# Substitutions in a nanobody against a Sphingomonas DUF6894 family protein

The target, a DUF6894 family protein from Sphingomonas: MERPPADVFFDAMPRFYIHLENGEGVLEDEVGRDCADEQAARKEAVCAGADIIADELKGGFSSVTVTLVIEDQDHVRLMQVPMTASIT

The starting nanobody (both chains numbered sequentially): QVQLVETGGGLVQTGGSLRLSCKASGRTSGIYLMGWFRQAPGKERDFVAKIIIVLGETTYADSVKGRFTISRDNASNMVYLLMNNLKPEDTAVYYCAAGGLSRENSRSVEAYDYWGQGTQVTVSS

Here is the predicted structure of the unmutated complex.
């Protein structure tokens, strides 16, 4: 009798926390969200960062930097996604 | 400069519902955090709920979880607090607040740079 592979019993998507960070401070994600994997979480973080940058530029800032920090469900830092834009 | 204006407060009976509204106007760039706080007579201003604008993540004080919902209208600078199953201990002046990134805890009043004038919510028994 064969047992199913271990990944067959994994029926919930992993949870990730996406924090907003710059040199002035941080906004912590206390709830998190379920993503298929780390690359899906990164994609959501990049989308959020792009929205921030667009809003800041439209608001008249000429230089915008924000870092998206992605943690796993145990709050272990997986990656940082620094995003920056400037108008010269 | 951001202006915040709350509406929707009033008198309601225990078990009732109210929806508070907060309109943000002016230069809203750099606002990533909006929240609701409340202050009962003789008490400090206490955290109720917050939302991280671009991520949509919501956080609640334990005393209001499951009864209150913070939300945002993406088409406008409106933030709402839907309060269901109201109790007399929810009686307070409710304040809308807004801020950006900060070294302060986002459940703390110090993390918020802009505040509304407050709206009274009174829950009768």
């Amino acid at each position: 009798m064969e047992r199913p592979p271990a990944d067959v019993f994994f029926d919930a998507m992993p949870r990730f926390y996406i924090h907003l960070e710059n040199g002035e401070g941080v906004l912590e994600d206390e709830v998190g969200r379920d993503c298929a994997d780390e690359q899906a979480a990164r994609k959501e973080a990049v989308c959020a960062g792009a929205d921030i940058i667009a809003d800041e530029l439209k608001g008249g800032f000429s230089s915008v930097t924000v870092t998206l920090v992605i943690e796993d469900q145990d709050h272990v830092r997986l990656m940082q996604v620094p995003m920056t834009a400037s108008i010269t | 400069q951001v202006q915040l204006v709350e509406t929707g407060g009033g008198l309601v009976q225990t078990g009732g519902s109210l929806r508070l509204s907060c309109k943000a106007s002016g230069r809203t760039s750099g606002i990533y955090l909006m929240g609701w706080f409340r202050q009962a007579p003789g008490k400090e201003r206490d955290f109720v709920a917050k939302i991280i604008i671009v991520l949509g993540e919501t956080t609640y004080a334990d005393s209001v979880k499951g009864r209150f919902t913070i939300s945002r209208d993406n088409a406008s600078n409106m933030v709402y607090l839907l309060m269901n199953n109201l109790k007399p201990e929810d009686t307070a002046v409710y304040y809308c607040a807004a801020g950006g990134l900060s070294r302060e805890n986002s459940r703390s009043v110090e993390a918020y740079d802009y505040w509304g004038q407050g709206t009274q919510v009174t829950v009768s028994s």

All structures and binding outcomes here were computed, and none was measured in an assay.

## L33K + E57S

The L33K + E57S change greatly helped predicted binding. In CDR2, Glu57 had formed a salt bridge with target Arg33 but lay close to the like-charged Asp29. Ser57 hydrogen-bonded to both, plausibly relieving repulsion. In CDR1, Lys33 packed against target Leu27 as leucine had. Binder Tyr32 and Thr59 also gained contacts with target Leu20 and Glu30, respectively. Neither substitution could be credited alone, and both entered the parent sequence.

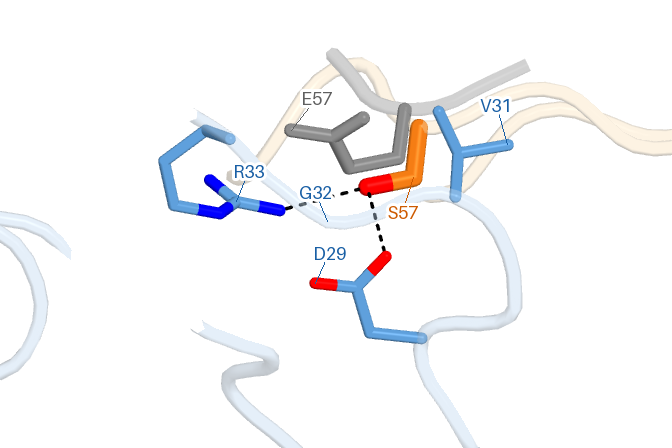
E57S, with the old side chain in gray, the new one in orange and target Asp29, Val31, Gly32 and Arg33 in blue. The close-ups each come from a single predicted structure, whose polar contacts are dashed; the text follows the consensus of the predictions, so the two can differ.

## K33Y + S102N

In the K33Y + S102N mutant, the modelled interaction was greatly weakened. Tyr33 still rested on target Leu27, but Asn102 in CDR3 lost the backbone-to-backbone hydrogen bond that serine had made with target Val26. Losing this strand-like pairing may have been costly, although the substitutions were not tested separately.

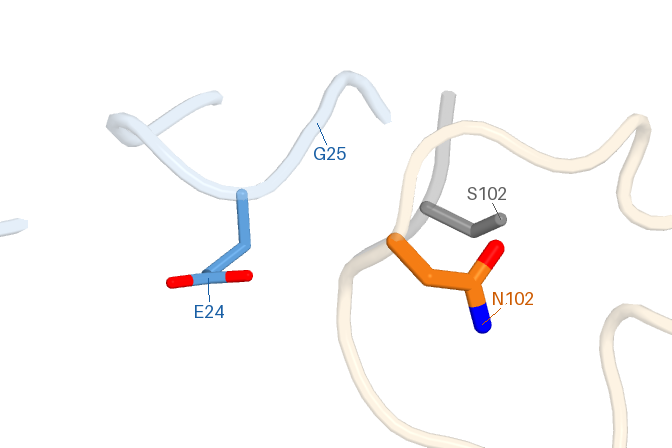
S102N beside target Glu24 and Gly25.

## S57D

The S57D mutant was predicted to be less able to bind. Aspartate formed a salt bridge with target Arg33 but put a negative charge back beside Asp29, and binder Leu55 lost its packing against target Ile18 and Leu20. Neutral serine appeared better suited to a site bearing both charges.

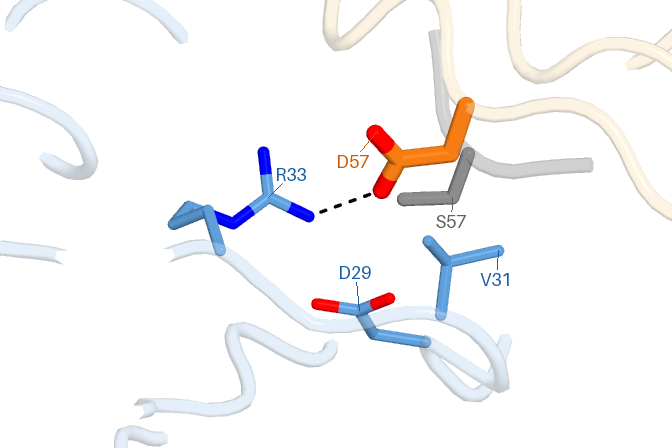
S57D with target Asp29, Val31 and Arg33.

## T59R + R103G

The T59R + R103G change badly hurt predicted binding. In the parent sequence, Thr59 in CDR2 packed against target Glu30, while Arg103 in CDR3 hydrogen-bonded to the backbone of target Gly23 and Glu24. The mutant could not be placed reliably on the target, and the two effects could not be separated.

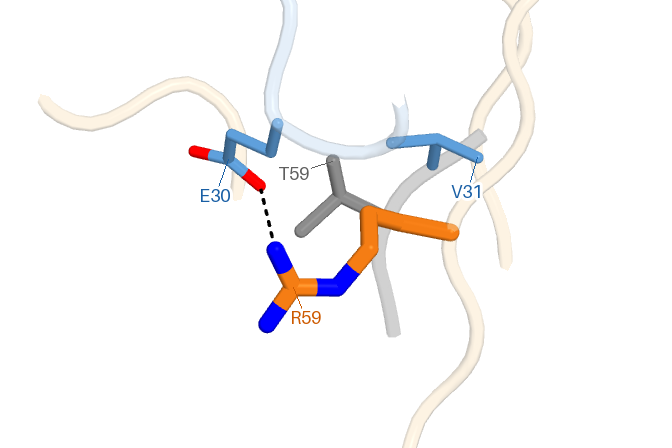
T59R near target Glu30 and Val31.

## L101A

With L101A, the computed interaction was much weaker. Leu101 in CDR3 had nestled among target Leu20, Glu21, Asn22, Gly25 and Leu27, whereas alanine reached only Gly25 and Val26. A methyl group probably left too much of this site unfilled.

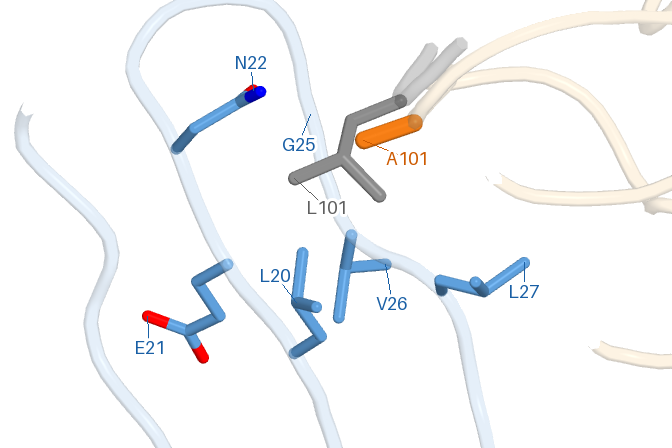
L101A with target Leu20, Glu21, Asn22, Gly25, Val26 and Leu27.

## R27Q

R27Q was expected to leave the nanobody less able to bind. Arg27 in CDR1 had hydrogen-bonded to the backbone of target Gly59, and the shorter, neutral glutamine made no lasting contact. Arginine's reach or charge may have mattered beside this acidic helix.

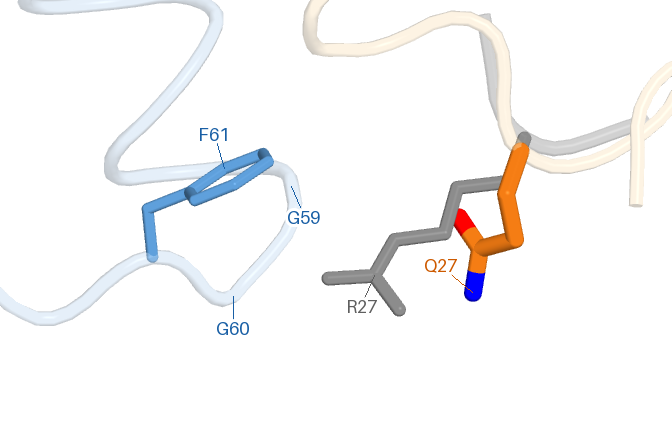
R27Q near target Gly59, Gly60 and Phe61.

## R27N

The R27N change hurt predicted binding. Asparagine kept the hydrogen bond to target Gly59, and binder Ser29 added one to the backbone of target Asp55. These contacts did not explain the decline, but they suggested that arginine supplied more than a hydrogen bond.

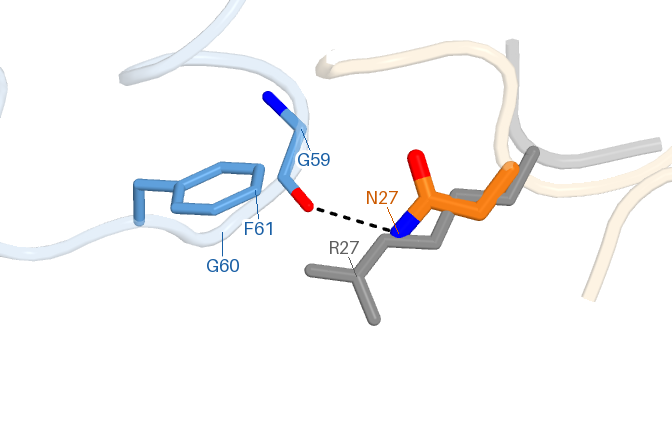
R27N near target Gly59, Gly60 and Phe61.

## S57R

In the S57R mutant, the predicted interaction was severely weakened. Serine had linked target Asp29 and Arg33, whereas arginine yielded no dependable model of the complex. Its bulk, or repulsion from Arg33, may have outweighed any attraction to Asp29.

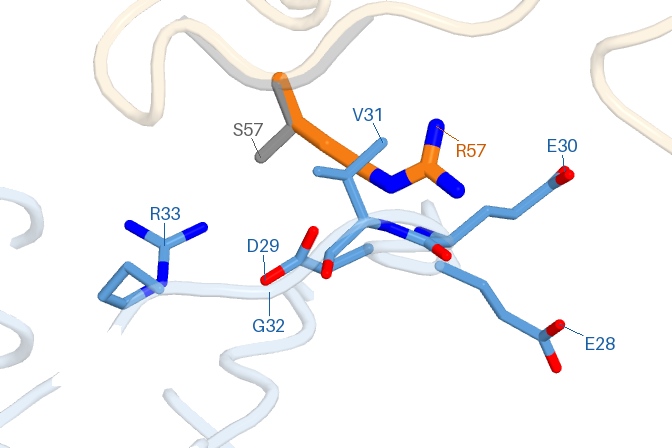
The S57R mutant laid onto the parent pose, beside target Glu28 through Arg33.

## I52E + S102T

The I52E + S102T mutant was predicted to bind less well. Glu52 in CDR2 kept isoleucine's contact with target Leu27 but brought a like charge near Asp29. Thr102 preserved the backbone bond to target Val26, and binder Ser106 gained a hydrogen bond to target Glu30. Repulsion was a plausible cause, though neither substitution was isolated.

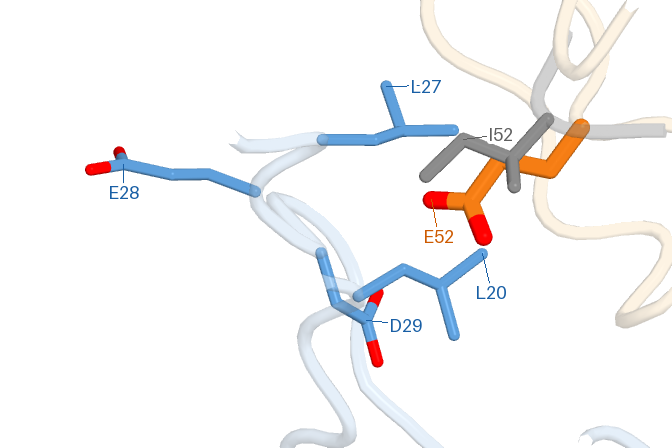
I52E with target Leu20, Leu27, Glu28 and Asp29.

## Y32S

The Y32S change sharply reduced predicted binding. Tyr32 in CDR1 had packed against target Leu20, Ile52 and Glu56, spanning strand and helix, and had hydrogen-bonded to Glu56. Serine only grazed target Leu27. Although it retained a hydroxyl, it evidently lacked the ring's reach and hydrophobic surface.

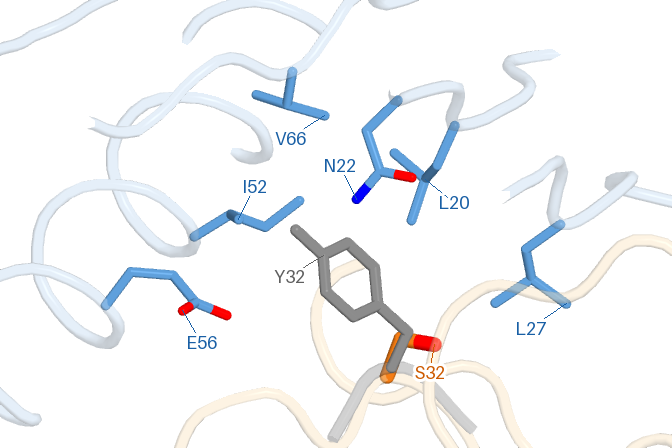
Y32S with target Leu20, Leu27, Ile52 and Glu56.

## V54I

In the V54I mutant, the modelled interaction was weakened. Val54 in CDR2 lay against Ala48 and Ile52 of the target helix. Isoleucine kept both contacts and also reached Asp51, while binder Thr59 lost touch with target Glu30. The extra carbon may have crowded the helix.

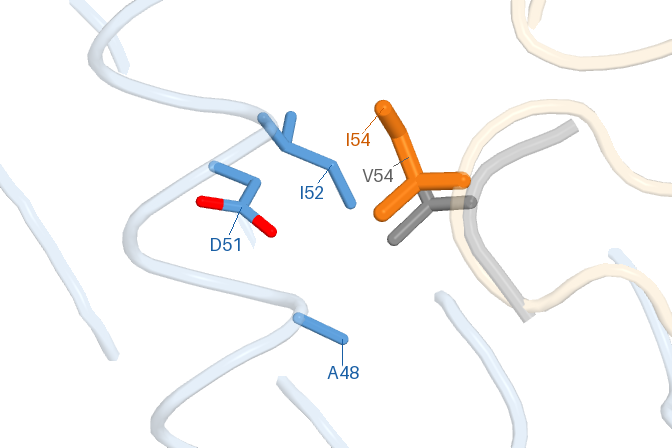
V54I against target Ala48, Asp51 and Ile52.

## L55M

L55M was expected to leave the nanobody far less able to bind. Leu55 in CDR2 had packed against target Ile18, Leu20 and Ala48. Methionine missed Ile18, and binder Ser57 lost its bond to target Asp29. This hydrophobic site seemed to prefer branched leucine to a flexible, unbranched chain.

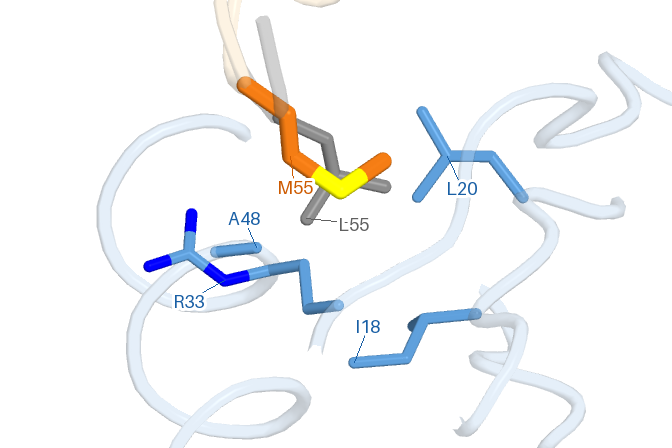
L55M with target Ile18, Leu20, Arg33 and Ala48.

## L101R

The L101R change greatly hurt predicted binding. No convincing bound arrangement emerged, so the new contacts could not be assessed. A long, charged side chain was probably hard to accommodate between target Leu20 and Leu27. Together with L101A, this suggested that the site needed a nonpolar residue of about leucine's size.

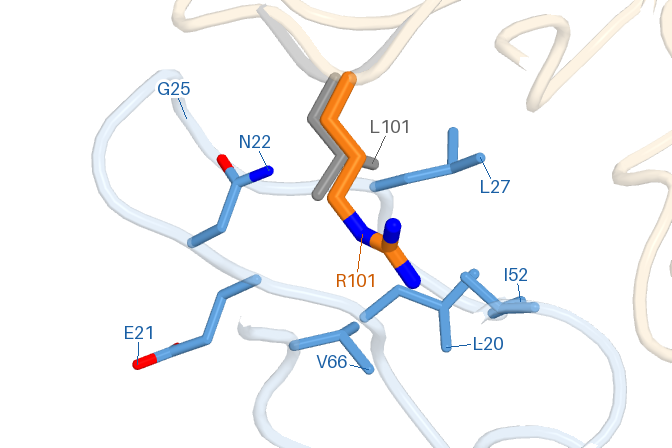
The L101R mutant laid onto the parent pose, with target Leu20, Glu21, Asn22, Gly25 and Leu27.

## R27Y

With R27Y, the computed interaction was markedly weakened. Tyrosine lost the hydrogen bond to target Gly59 and found no stable contact in its place. Like glutamine and asparagine, it lacked positive charge, and its rigid ring may have fitted poorly besides.

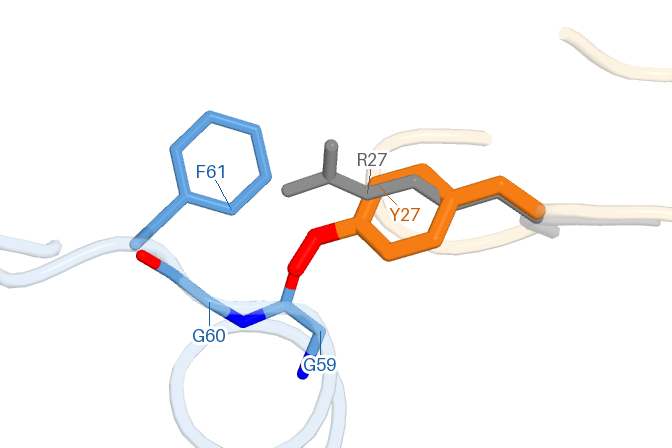
R27Y near target Gly59, Gly60 and Phe61.

## V54A

The V54A mutant was predicted to be better able to bind. Alanine touched target Ala48 and Ile52 just as valine had, so no new contact explained the gain. Given the result with isoleucine, a smaller side chain may have let CDR2 settle more easily against the helix. V54A joined the parent sequence.

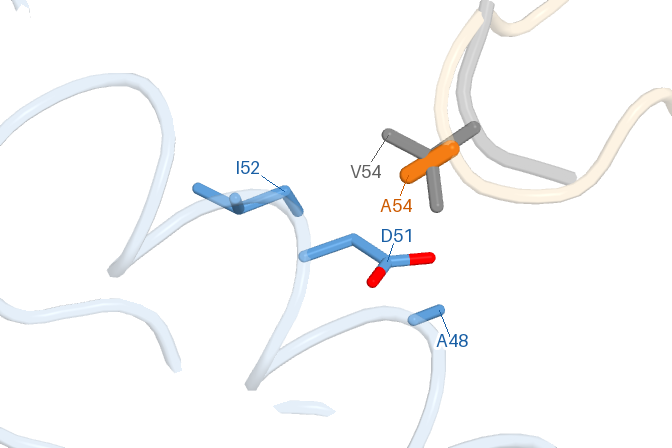
V54A against target Ala48, Asp51 and Ile52.

## S57G

The S57G change hurt predicted binding. Glycine gave up serine's hydrogen bond to target Arg33, and binder Ala54 lost contact with target Ala48. Being small and uncharged was apparently insufficient here, and the hydroxyl probably contributed.

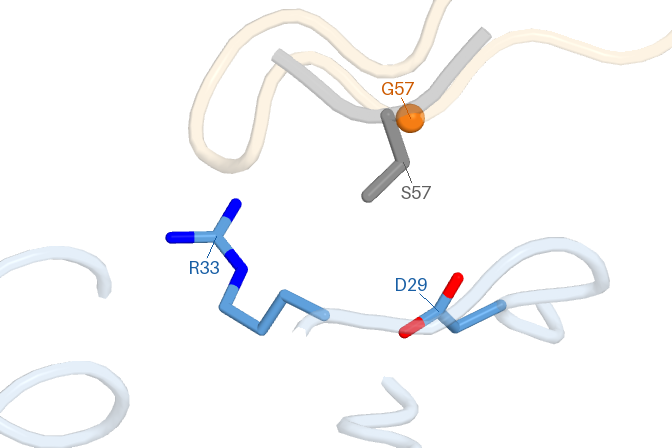
S57G near target Asp29 and Arg33.

## Y32I

In the Y32I mutant, the predicted interaction was weakened. Isoleucine only brushed target Leu20, Leu27, Ile52 and Glu56, and could not hydrogen-bond to Glu56. The penalty was smaller than with serine, suggesting that hydrophobic bulk replaced part of tyrosine's role.

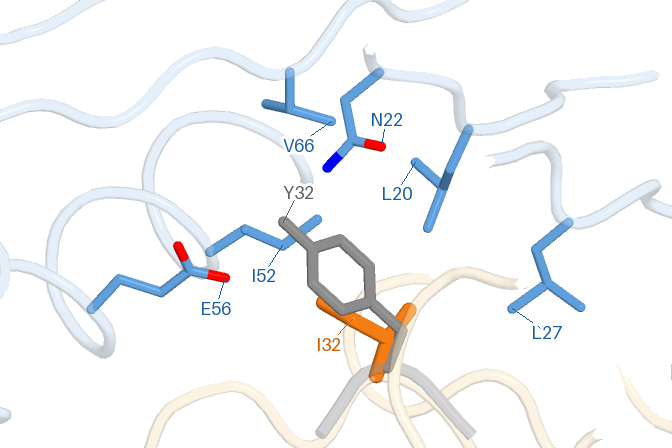
Y32I with target Leu20, Leu27, Ile52 and Glu56.

## T58A

T58A was expected to leave the nanobody better able to bind. Both threonine and alanine at this CDR2 position made only glancing contact with target Val31, so the contacts offered no explanation. The substitution was carried forward.

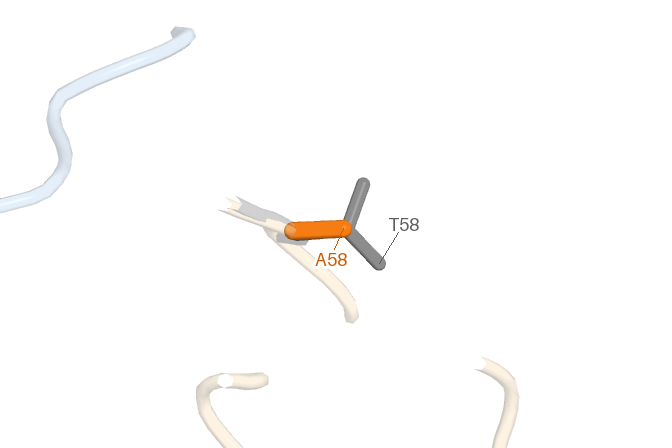
T58A, with no target residue close enough to be drawn.

## What the predictions favored

The best design combined L33K + E57S + V54A + T58A. Its interface was modelled with confidence, and it was predicted to bind far better than the starting nanobody.

Its sequence: QVQLVETGGGLVQTGGSLRLSCKASGRTSGIYKMGWFRQAPGKERDFVAKIIIALGSATYADSVKGRFTISRDNASNMVYLLMNNLKPEDTAVYYCAAGGLSRENSRSVEAYDYWGQGTQVTVSS

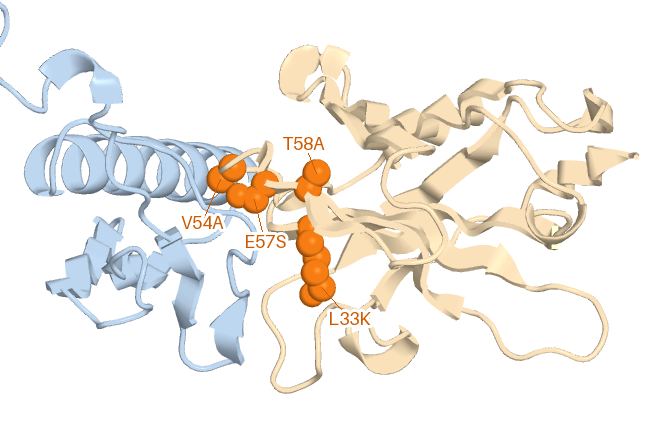
The final complex, with the target in pale blue, the nanobody in pale orange and side chains differing from the start as orange spheres.

The predictions favored a hydrophobic core built around target Leu20. Binder Tyr32, Leu55 and Leu101 carried this core, and every replacement tried for them lowered predicted binding. Position 32 called for an aromatic ring with a hydroxyl able to reach target Glu56, while positions 55 and 101 called for leucine's size and shape. Binder Lys33 and Ile52 covered target Leu27, and a small residue at position 54 best suited the target helix.

Around the core, the models favored a small, neutral hydrogen-bonding residue at binder position 57, between target Asp29 and Arg33. Arginine was preferred at position 27, although its Gly59 contact was not evident in the final model. The best design also kept the backbone bonds from binder Ser102 and Arg103 to target Val26 and Glu24, and the salt bridges from binder Lys50 and Arg107 to target Glu30, though none was tested alone.

The predictions argued against shrinking the core side chains, putting a positive charge at binder position 101 or 57, placing acidic residues beside target Asp29, and adding bulk at position 54.